# Shaping a minibinder against bacterial hypoxanthine phosphoribosyltransferase

The surface this binder covers is built from strands, with helices and loops at its edges. Leucine, phenylalanine, valine and proline side chains form a nonpolar patch, bordered by a lysine and several glutamates. It belongs to bacterial hypoxanthine phosphoribosyltransferase, an enzyme of purine salvage.

Target sequence: MISKDIQKVLISEDQIEERCEELAKEIENDYNAKGEIPIIVGLLKGSVPFMAELIKRFTFACEIDFMSVSSYDGTESIGDVRIDKDMDLSCKGRSVLIVEDIVDTGRTLKEVKKLLLRKGAKDVKVVSLLDKPERRVVDIEAEYTGFPVPNEFVVGYGLDYNQKYRNLPYIGILKPEVYQ

Starting binder, a helical design of 71 residues: MTEEELARFLRNAAALPLNLVAYILDRALDDGGRGVTAEQMERLRDRGASAPEEDREEVERILERWREANR

Predicted starting complex, target first:
Amino acid sequence: MISKDIQKVLISEDQIEERCEELAKEIENDYNAKGEIPIIVGLLKGSVPFMAELIKRFTFACEIDFMSVSSYDGTESIGDVRIDKDMDLSCKGRSVLIVEDIVDTGRTLKEVKKLLLRKGAKDVKVVSLLDKPERRVVDIEAEYTGFPVPNEFVVGYGLDYNQKYRNLPYIGILKPEVYQ
Amino acid sequence: MTEEELARFLRNAAALPLNLVAYILDRALDDGGRGVTAEQMERLRDRGASAPEEDREEVERILERWREANR
Repeated sequence: MISKDIQKVLISEDQIEERCEELAKEIENDYNAKGEIPIIVGLLKGSVPFMAELIKRFTFACEIDFMSVSSYDGTESIGDVRIDKDMDLSCKGRSVLIVEDIVDTGRTLKEVKKLLLRKGAKDVKVVSLLDKPERRVVDIEAEYTGFPVPNEFVVGYGLDYNQKYRNLPYIGILKPEVYQ
Repeated sequence: MTEEELARFLRNAAALPLNLVAYILDRALDDGGRGVTAEQMERLRDRGASAPEEDREEVERILERWREANR
């Protein structure tokens, strides 16, 4: 049972679902006020559970797509990103809403927004399930945030350690003995 | 966590889940209680009083930690 590796459930499944309902209403109201419908773009692989829960609460006819990005050497500290999978749809002249599992340093968010704007996106905004502001190294924020979290080793609801734990239906704190 | 970071986390604490607020305060007490205020603990107590039993018990544990640290 992978749940044996969890020290504490920090954010329950029910809390995440309730927050997704609130976020979806807020996001859709903002886009409706502008007369726009965004392309919803999930950043693979971590955004998948959150994106799935969020998008089914929208009532406008949004399109969905995915991107996969990585750093050139596997660390976020360099600030450069490599596009492993780009969007299938053109973002030119379109509003884009990026879906993230977590914003911590903010480097990936900054580079992806820059890329999409250079490709002709009309507007690029971000919704993130988690925010780890203690880890920020650039002056950027997601426009919509599910929950702030302290600087703990969190997993679940798409967030992983060594590609494991993504399928937990909650956000939990991983026991130190697992990653030390 | 710095005092500044704690204040930032708790600026909109009323909108956050009770158990998340409680966890953050509990962790701050582990780190010596810097930046933890009586007002924050009073707000935690008030929210805990109307919470389900499990949440109430956790809140009471944290309040007792605070009281002991400030004897």

All structures and outcomes here express a prediction model's view of the interface; none comes from an experiment.

At the start, binder F9, L16, P17, L20, Y23 and I24 cover the patch, and binder R27 forms a salt bridge with target E152. Each mutant is made from, and compared with, the parent sequence, meaning the best design so far.

## L16M

Predicted affinity holds steady with L16M. In this binder loop, methionine rests on target P148 as leucine does, and binder L20 gains a contact with target F147. A flexible nonpolar chain seems an adequate substitute, but the parent sequence keeps leucine.

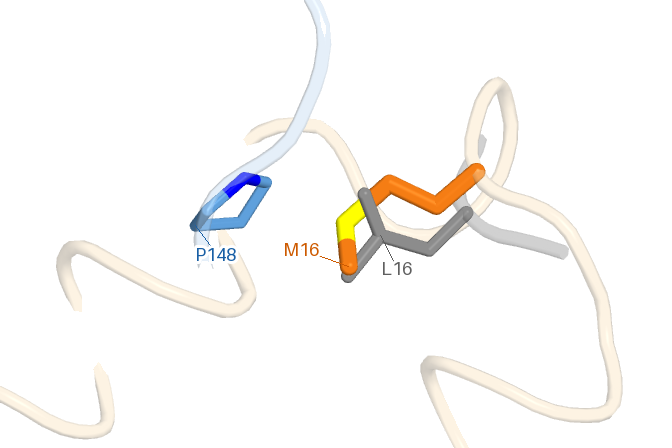
L16M beside target P148, with the old side chain gray, the new one orange and target residues blue. Throughout, dashed lines are the polar contacts of just the one model drawn; the text counts only contacts that most of the models share.

## Y23F

Y23F leaves the modelled interface about as good as before and is not kept. On binder helix 2, tyrosine lies against target K8, L10, P150, E152 and I173 and hydrogen-bonds to E152. Phenylalanine preserves the packing without that bond, suggesting that the hydroxyl contributes little.

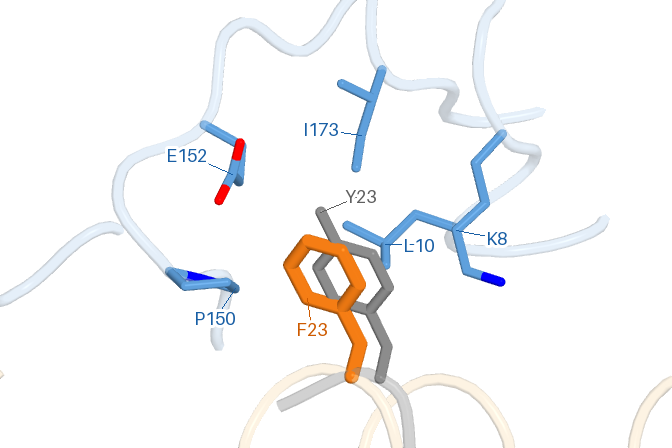
Y23F among target K8, L10, P150, E152 and I173.

## L16I + N19D + E58D

The mutant L16I + N19D + E58D is less likely to bind, by the model, and is dropped. In the parent sequence, binder L16 touches target P148, binder N19 hydrogen-bonds to the backbone of target L10, and binder E58 grazes target K8. The mutant cannot be placed reliably. Aspartate lacks asparagine's side-chain hydrogen-bond donor, which may matter, but the changes cannot be judged separately.

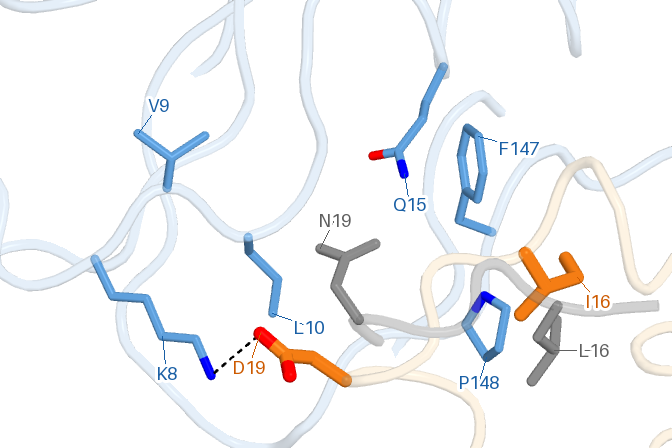
N19D and L16I with target K8, V9, L10, Q15, F147 and P148.

## Y23H

With Y23H, predicted affinity is essentially unchanged, so tyrosine stays. Histidine hydrogen-bonds to target K8 and E152 and still meets L10 and I173, but gives up packing against K8 and P150. The polar gain may offset the nonpolar loss.

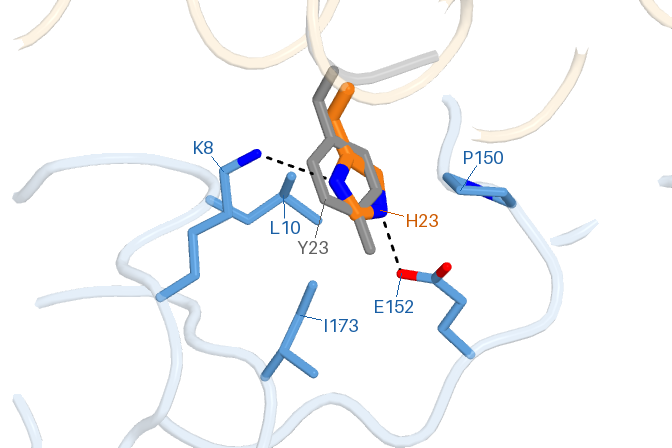
Y23H with target K8, L10, P150, E152 and I173.

## Y23V

Y23V greatly increases predicted affinity and enters the parent sequence. Valine retains target K8, L10, E152 and I173, losing P150 and the hydrogen bond. Elsewhere, binder P17 reaches target I11, and binder L20 reaches target F147 and V149. Binder N19 moves its hydrogen bond from the backbone of target L10 to that of V9, and binder E5 stops packing against target E134.

Since the rings tried here all perform alike, a plausible inference is that a smaller side chain lets helix 2 settle more snugly onto the patch.

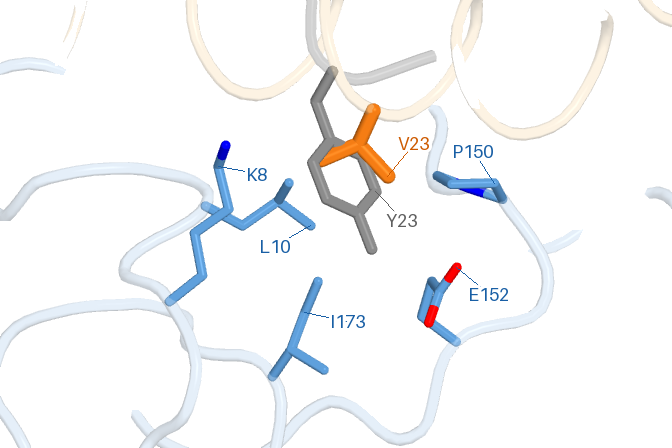
Y23V facing target K8, L10, P150, E152 and I173.

## N19S

By the model, N19S is about as likely to bind as the parent sequence, which stands. Serine on helix 2 still touches target L10 but loses the bond to the V9 backbone, while binder L20 loses target F147. Neither contact appears essential in this setting.

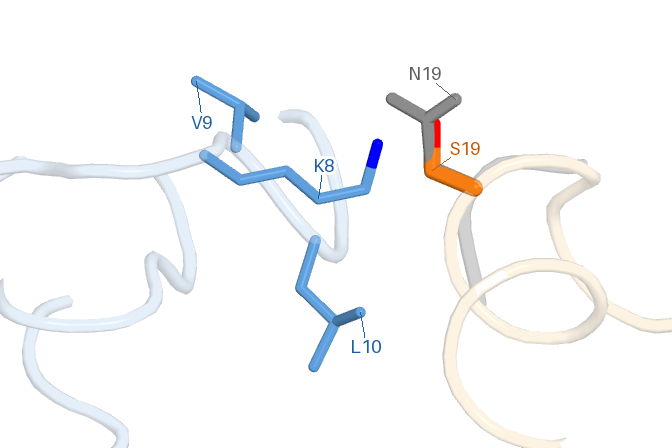
N19S next to target K8, V9 and L10.

## L18Q

The modelled interface deteriorates sharply with L18Q, and leucine is retained. This helix 2 residue only brushes target Q15, so its contacts do not explain why the mutant has no dependable binding position. Leucine may support the binder's own fold in a way polar glutamine cannot.

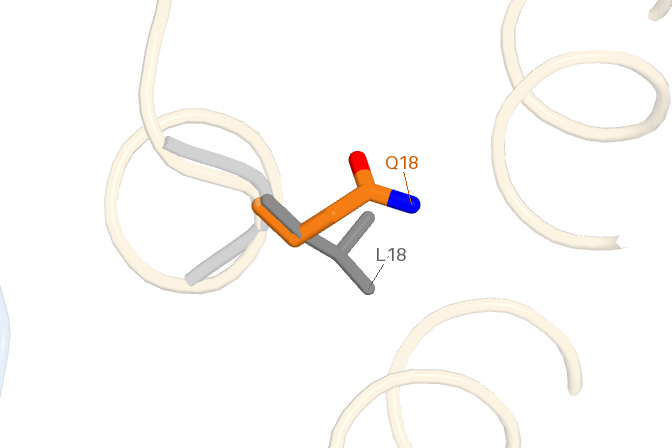
L18Q, with no target residue near enough to draw.

## M1F + L20F + R27Y

Combining M1F + L20F + R27Y decreases predicted affinity steeply, and none is kept. Binder M1 scarcely reaches the target, but L20 sits against target L10, F147 and V149. Binder R27 forms salt bridges with target E134 and E152 and bonds to the N151 backbone. The mutant's placement is uncertain; crowding at position 20 and loss of charge at 27 are both possible causes.

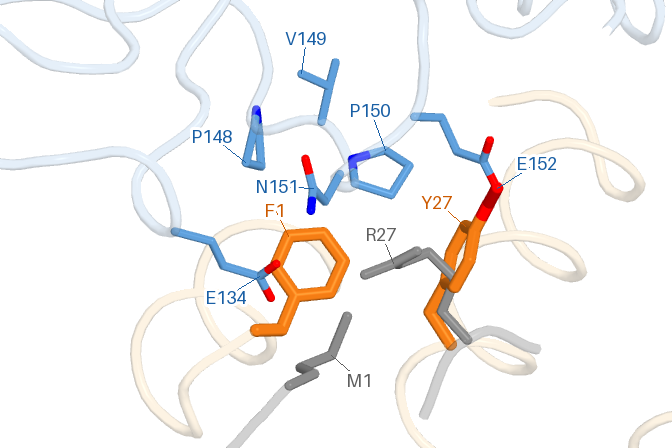
R27Y and M1F with target E134 and P148 through E152.

## A15K + N19R + I62V

With A15K + N19R + I62V the modelled interface improves, and all three pass into the parent sequence. Binder R19 keeps the bond to the target V9 backbone but no longer packs against L10. Binder positions 15, in a loop, and 62, on helix 4, have no lasting target contact before or after.

Binder P17 also loses target I11, and binder R61 approaches the similarly charged target K8. These contacts do not explain the gain, and no single change can take the credit.

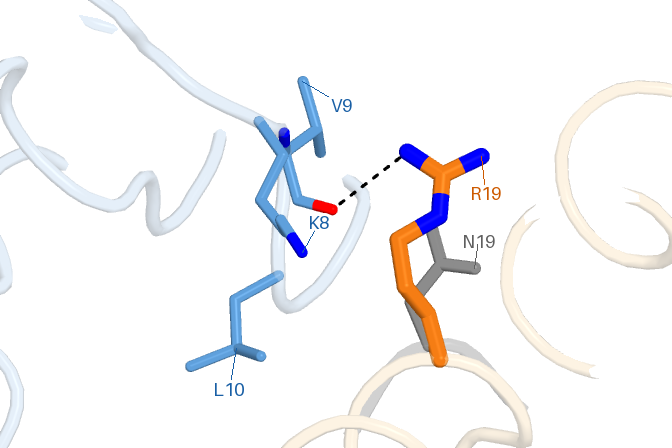
N19R alongside target K8, V9 and L10.

## P17A + L20R + E58R

P17A + L20R + E58R makes binding far less likely, by the model, and is discarded. No trustworthy complex emerges, but the old contacts suggest several hazards. Alanine removes the binder proline lying on target Q15 and F147. Arginine at 20 brings charge to the nonpolar patch, and arginine at 58 replaces a salt-bridge partner of target K8 with a like charge.

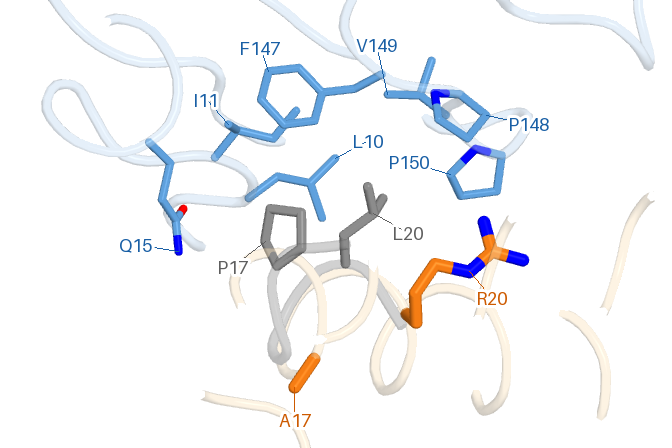
L20R and P17A, overlaid on the parent sequence's pose, with target residues including L10, Q15, F147 and V149.

## A49R

A49R has no appreciable effect on predicted affinity and is not adopted. Neither alanine nor arginine at this helix 3 position makes steady contact with the target, which fits the result.

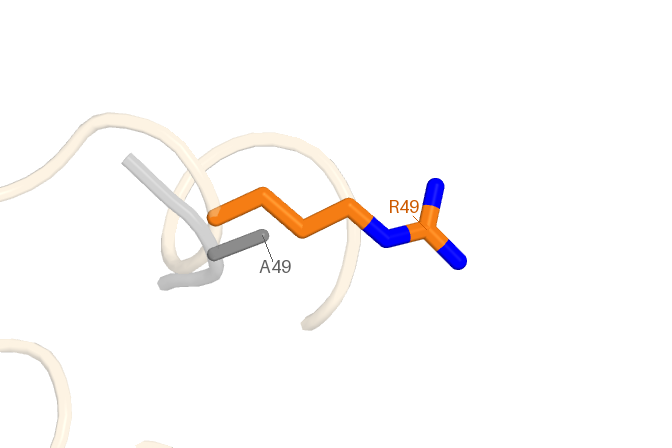
A49R, with no target residue within drawing distance.

## R8N

The modelled interface is comparable after R8N, so arginine remains. On binder helix 1, it only skims target P133, and asparagine makes no persistent contact. There is apparently little to lose here in this parent sequence.

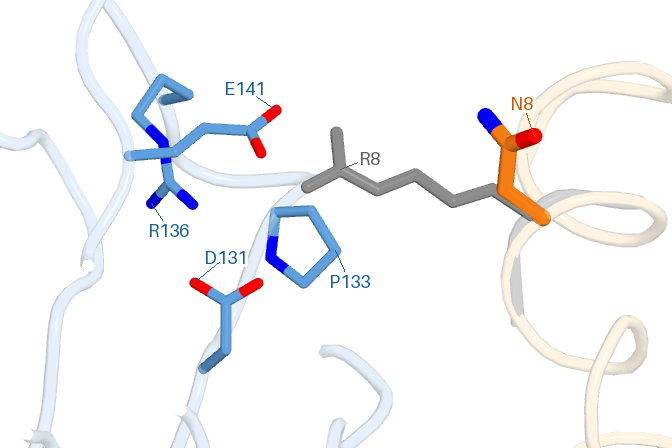
R8N near target D131, P133, R136 and E141.

## E5M

Predicted affinity increases with E5M, which is carried forward. The glutamate on binder helix 1 sits near target E134, another negative charge. Methionine instead lies against target P133 and E134, and binder R8 now packs against P133 too. Relief of repulsion and added packing probably both help.

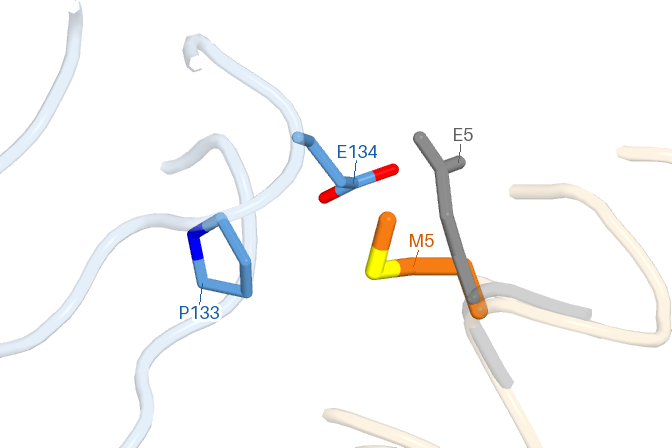
E5M beside target P133 and E134.

## L16I

On its own, L16I decreases predicted affinity, and leucine stays. Isoleucine still touches target P148, and binder M1 gains target E134, but binder L20 loses target F147. That loss was tolerated with N19S, so it is an incomplete explanation. Because methionine is acceptable at 16, branching next to the backbone may be what suits this loop poorly.

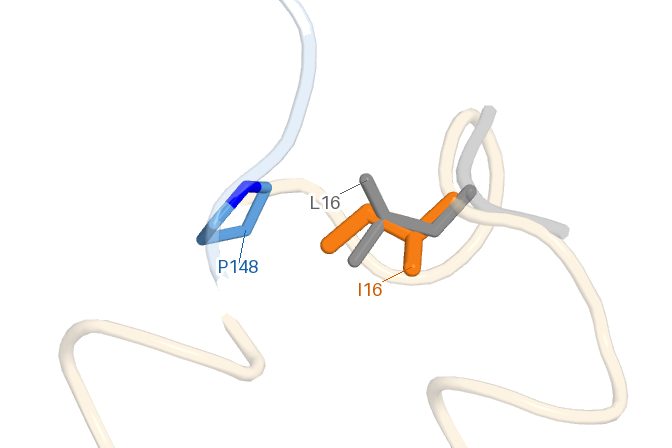
L16I against target P148.

## L16Q + R19Y + R61A

Under L16Q + R19Y + R61A the modelled interface deteriorates severely, and the parent sequence stands. The model finds no reliable arrangement. Removing binder R61 should ease repulsion with target K8, but a polar residue facing target P148, or a ring replacing the arginine bonded to target V9, may outweigh that.

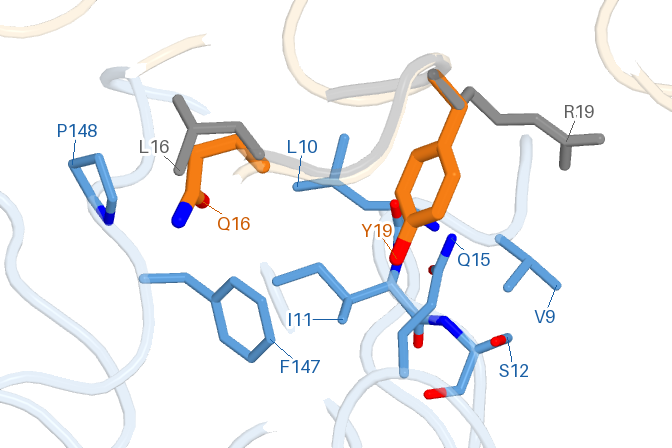
R19Y and L16Q, superimposed on the parent sequence's pose, with target residues including V9, L10, F147 and P148.

## R19F

The R19F mutant is much less likely to bind, by the model, and is set aside. Phenylalanine packs along target K8, V9 and L10, but its side chain cannot hydrogen-bond to the V9 backbone. Serine lost that bond without penalty earlier, so the likelier trouble is a rigid, bulky ring against the strand's polar backbone.

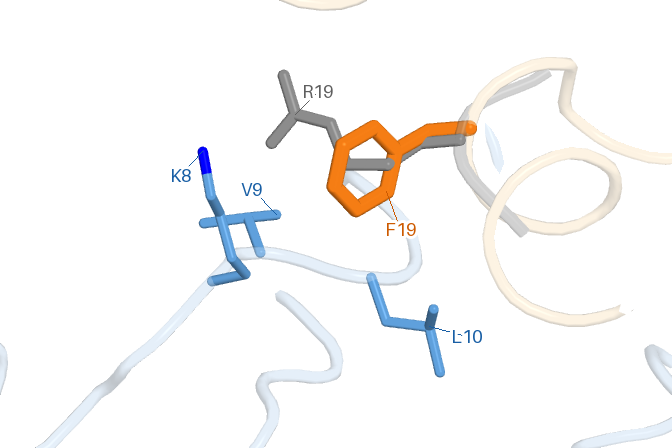
R19F along target K8, V9 and L10.

## L20Y

L20Y brings a large decrease in predicted affinity and is rejected. Binder L20 fits among target L10, F147 and V149, whereas the tyrosine mutant has no convincing placement. The site probably needs a compact nonpolar side chain, consistent with the mutants containing L20F and L20R.

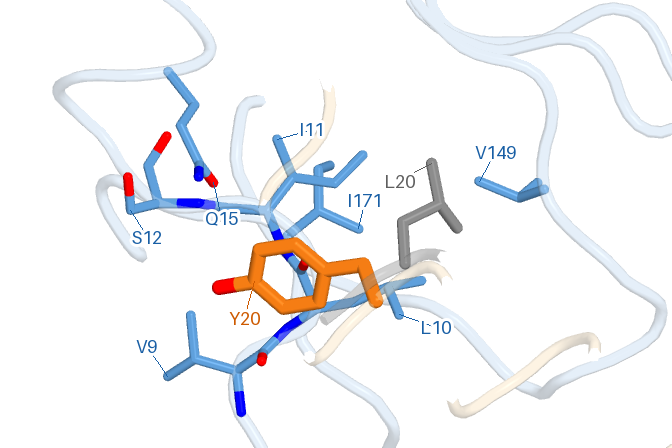
L20Y, laid onto the parent sequence's pose, with target residues including L10, I11, V149 and I171.

## The resulting design

The best design carries E5M + A15K + N19R + Y23V + I62V. Its predicted affinity is far above that of the start, and its interface is modelled with confidence.

Final sequence: MTEEMLARFLRNAAKLPLRLVAVILDRALDDGGRGVTAEQMERLRDRGASAPEEDREEVERVLERWREANR

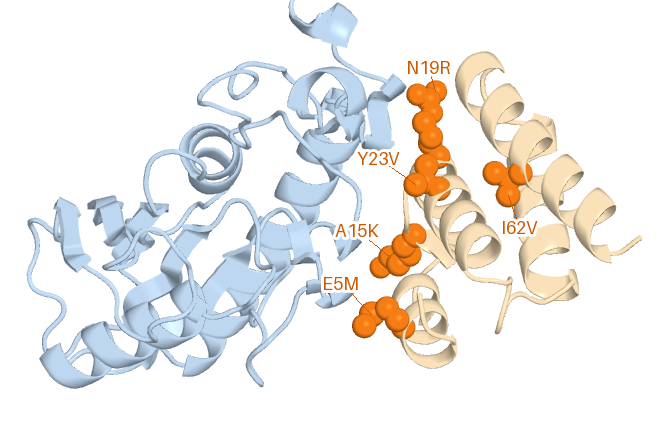
The final complex, with the target pale blue, the binder pale orange and side chains that differ from the start as orange spheres.

## What this target wants from a binder

The predictions favor a closely fitted nonpolar center. Binder L20 meets target L10, F147 and V149, while small V23 meets target L10 and E152. Binder L16 and P17 cover target P148 and F147, with methionine also acceptable at 16. Binder F9 and I24 both touch target P150, though neither was varied.

At the rim, the predictions favor methionine over glutamate at binder position 5, beside target E134, and a polar, nonaromatic residue at 19, beside target V9. The final model also pairs binder R27 with target E152, binder E58 with target K8, and binder R8 with target D131 and E141, although no mutant isolates the value of these salt bridges.

The predictions argue against rings at binder positions 19, 20 and 23, isoleucine at 16, and glutamine at 18, where leucine seems to matter despite hardly meeting the target.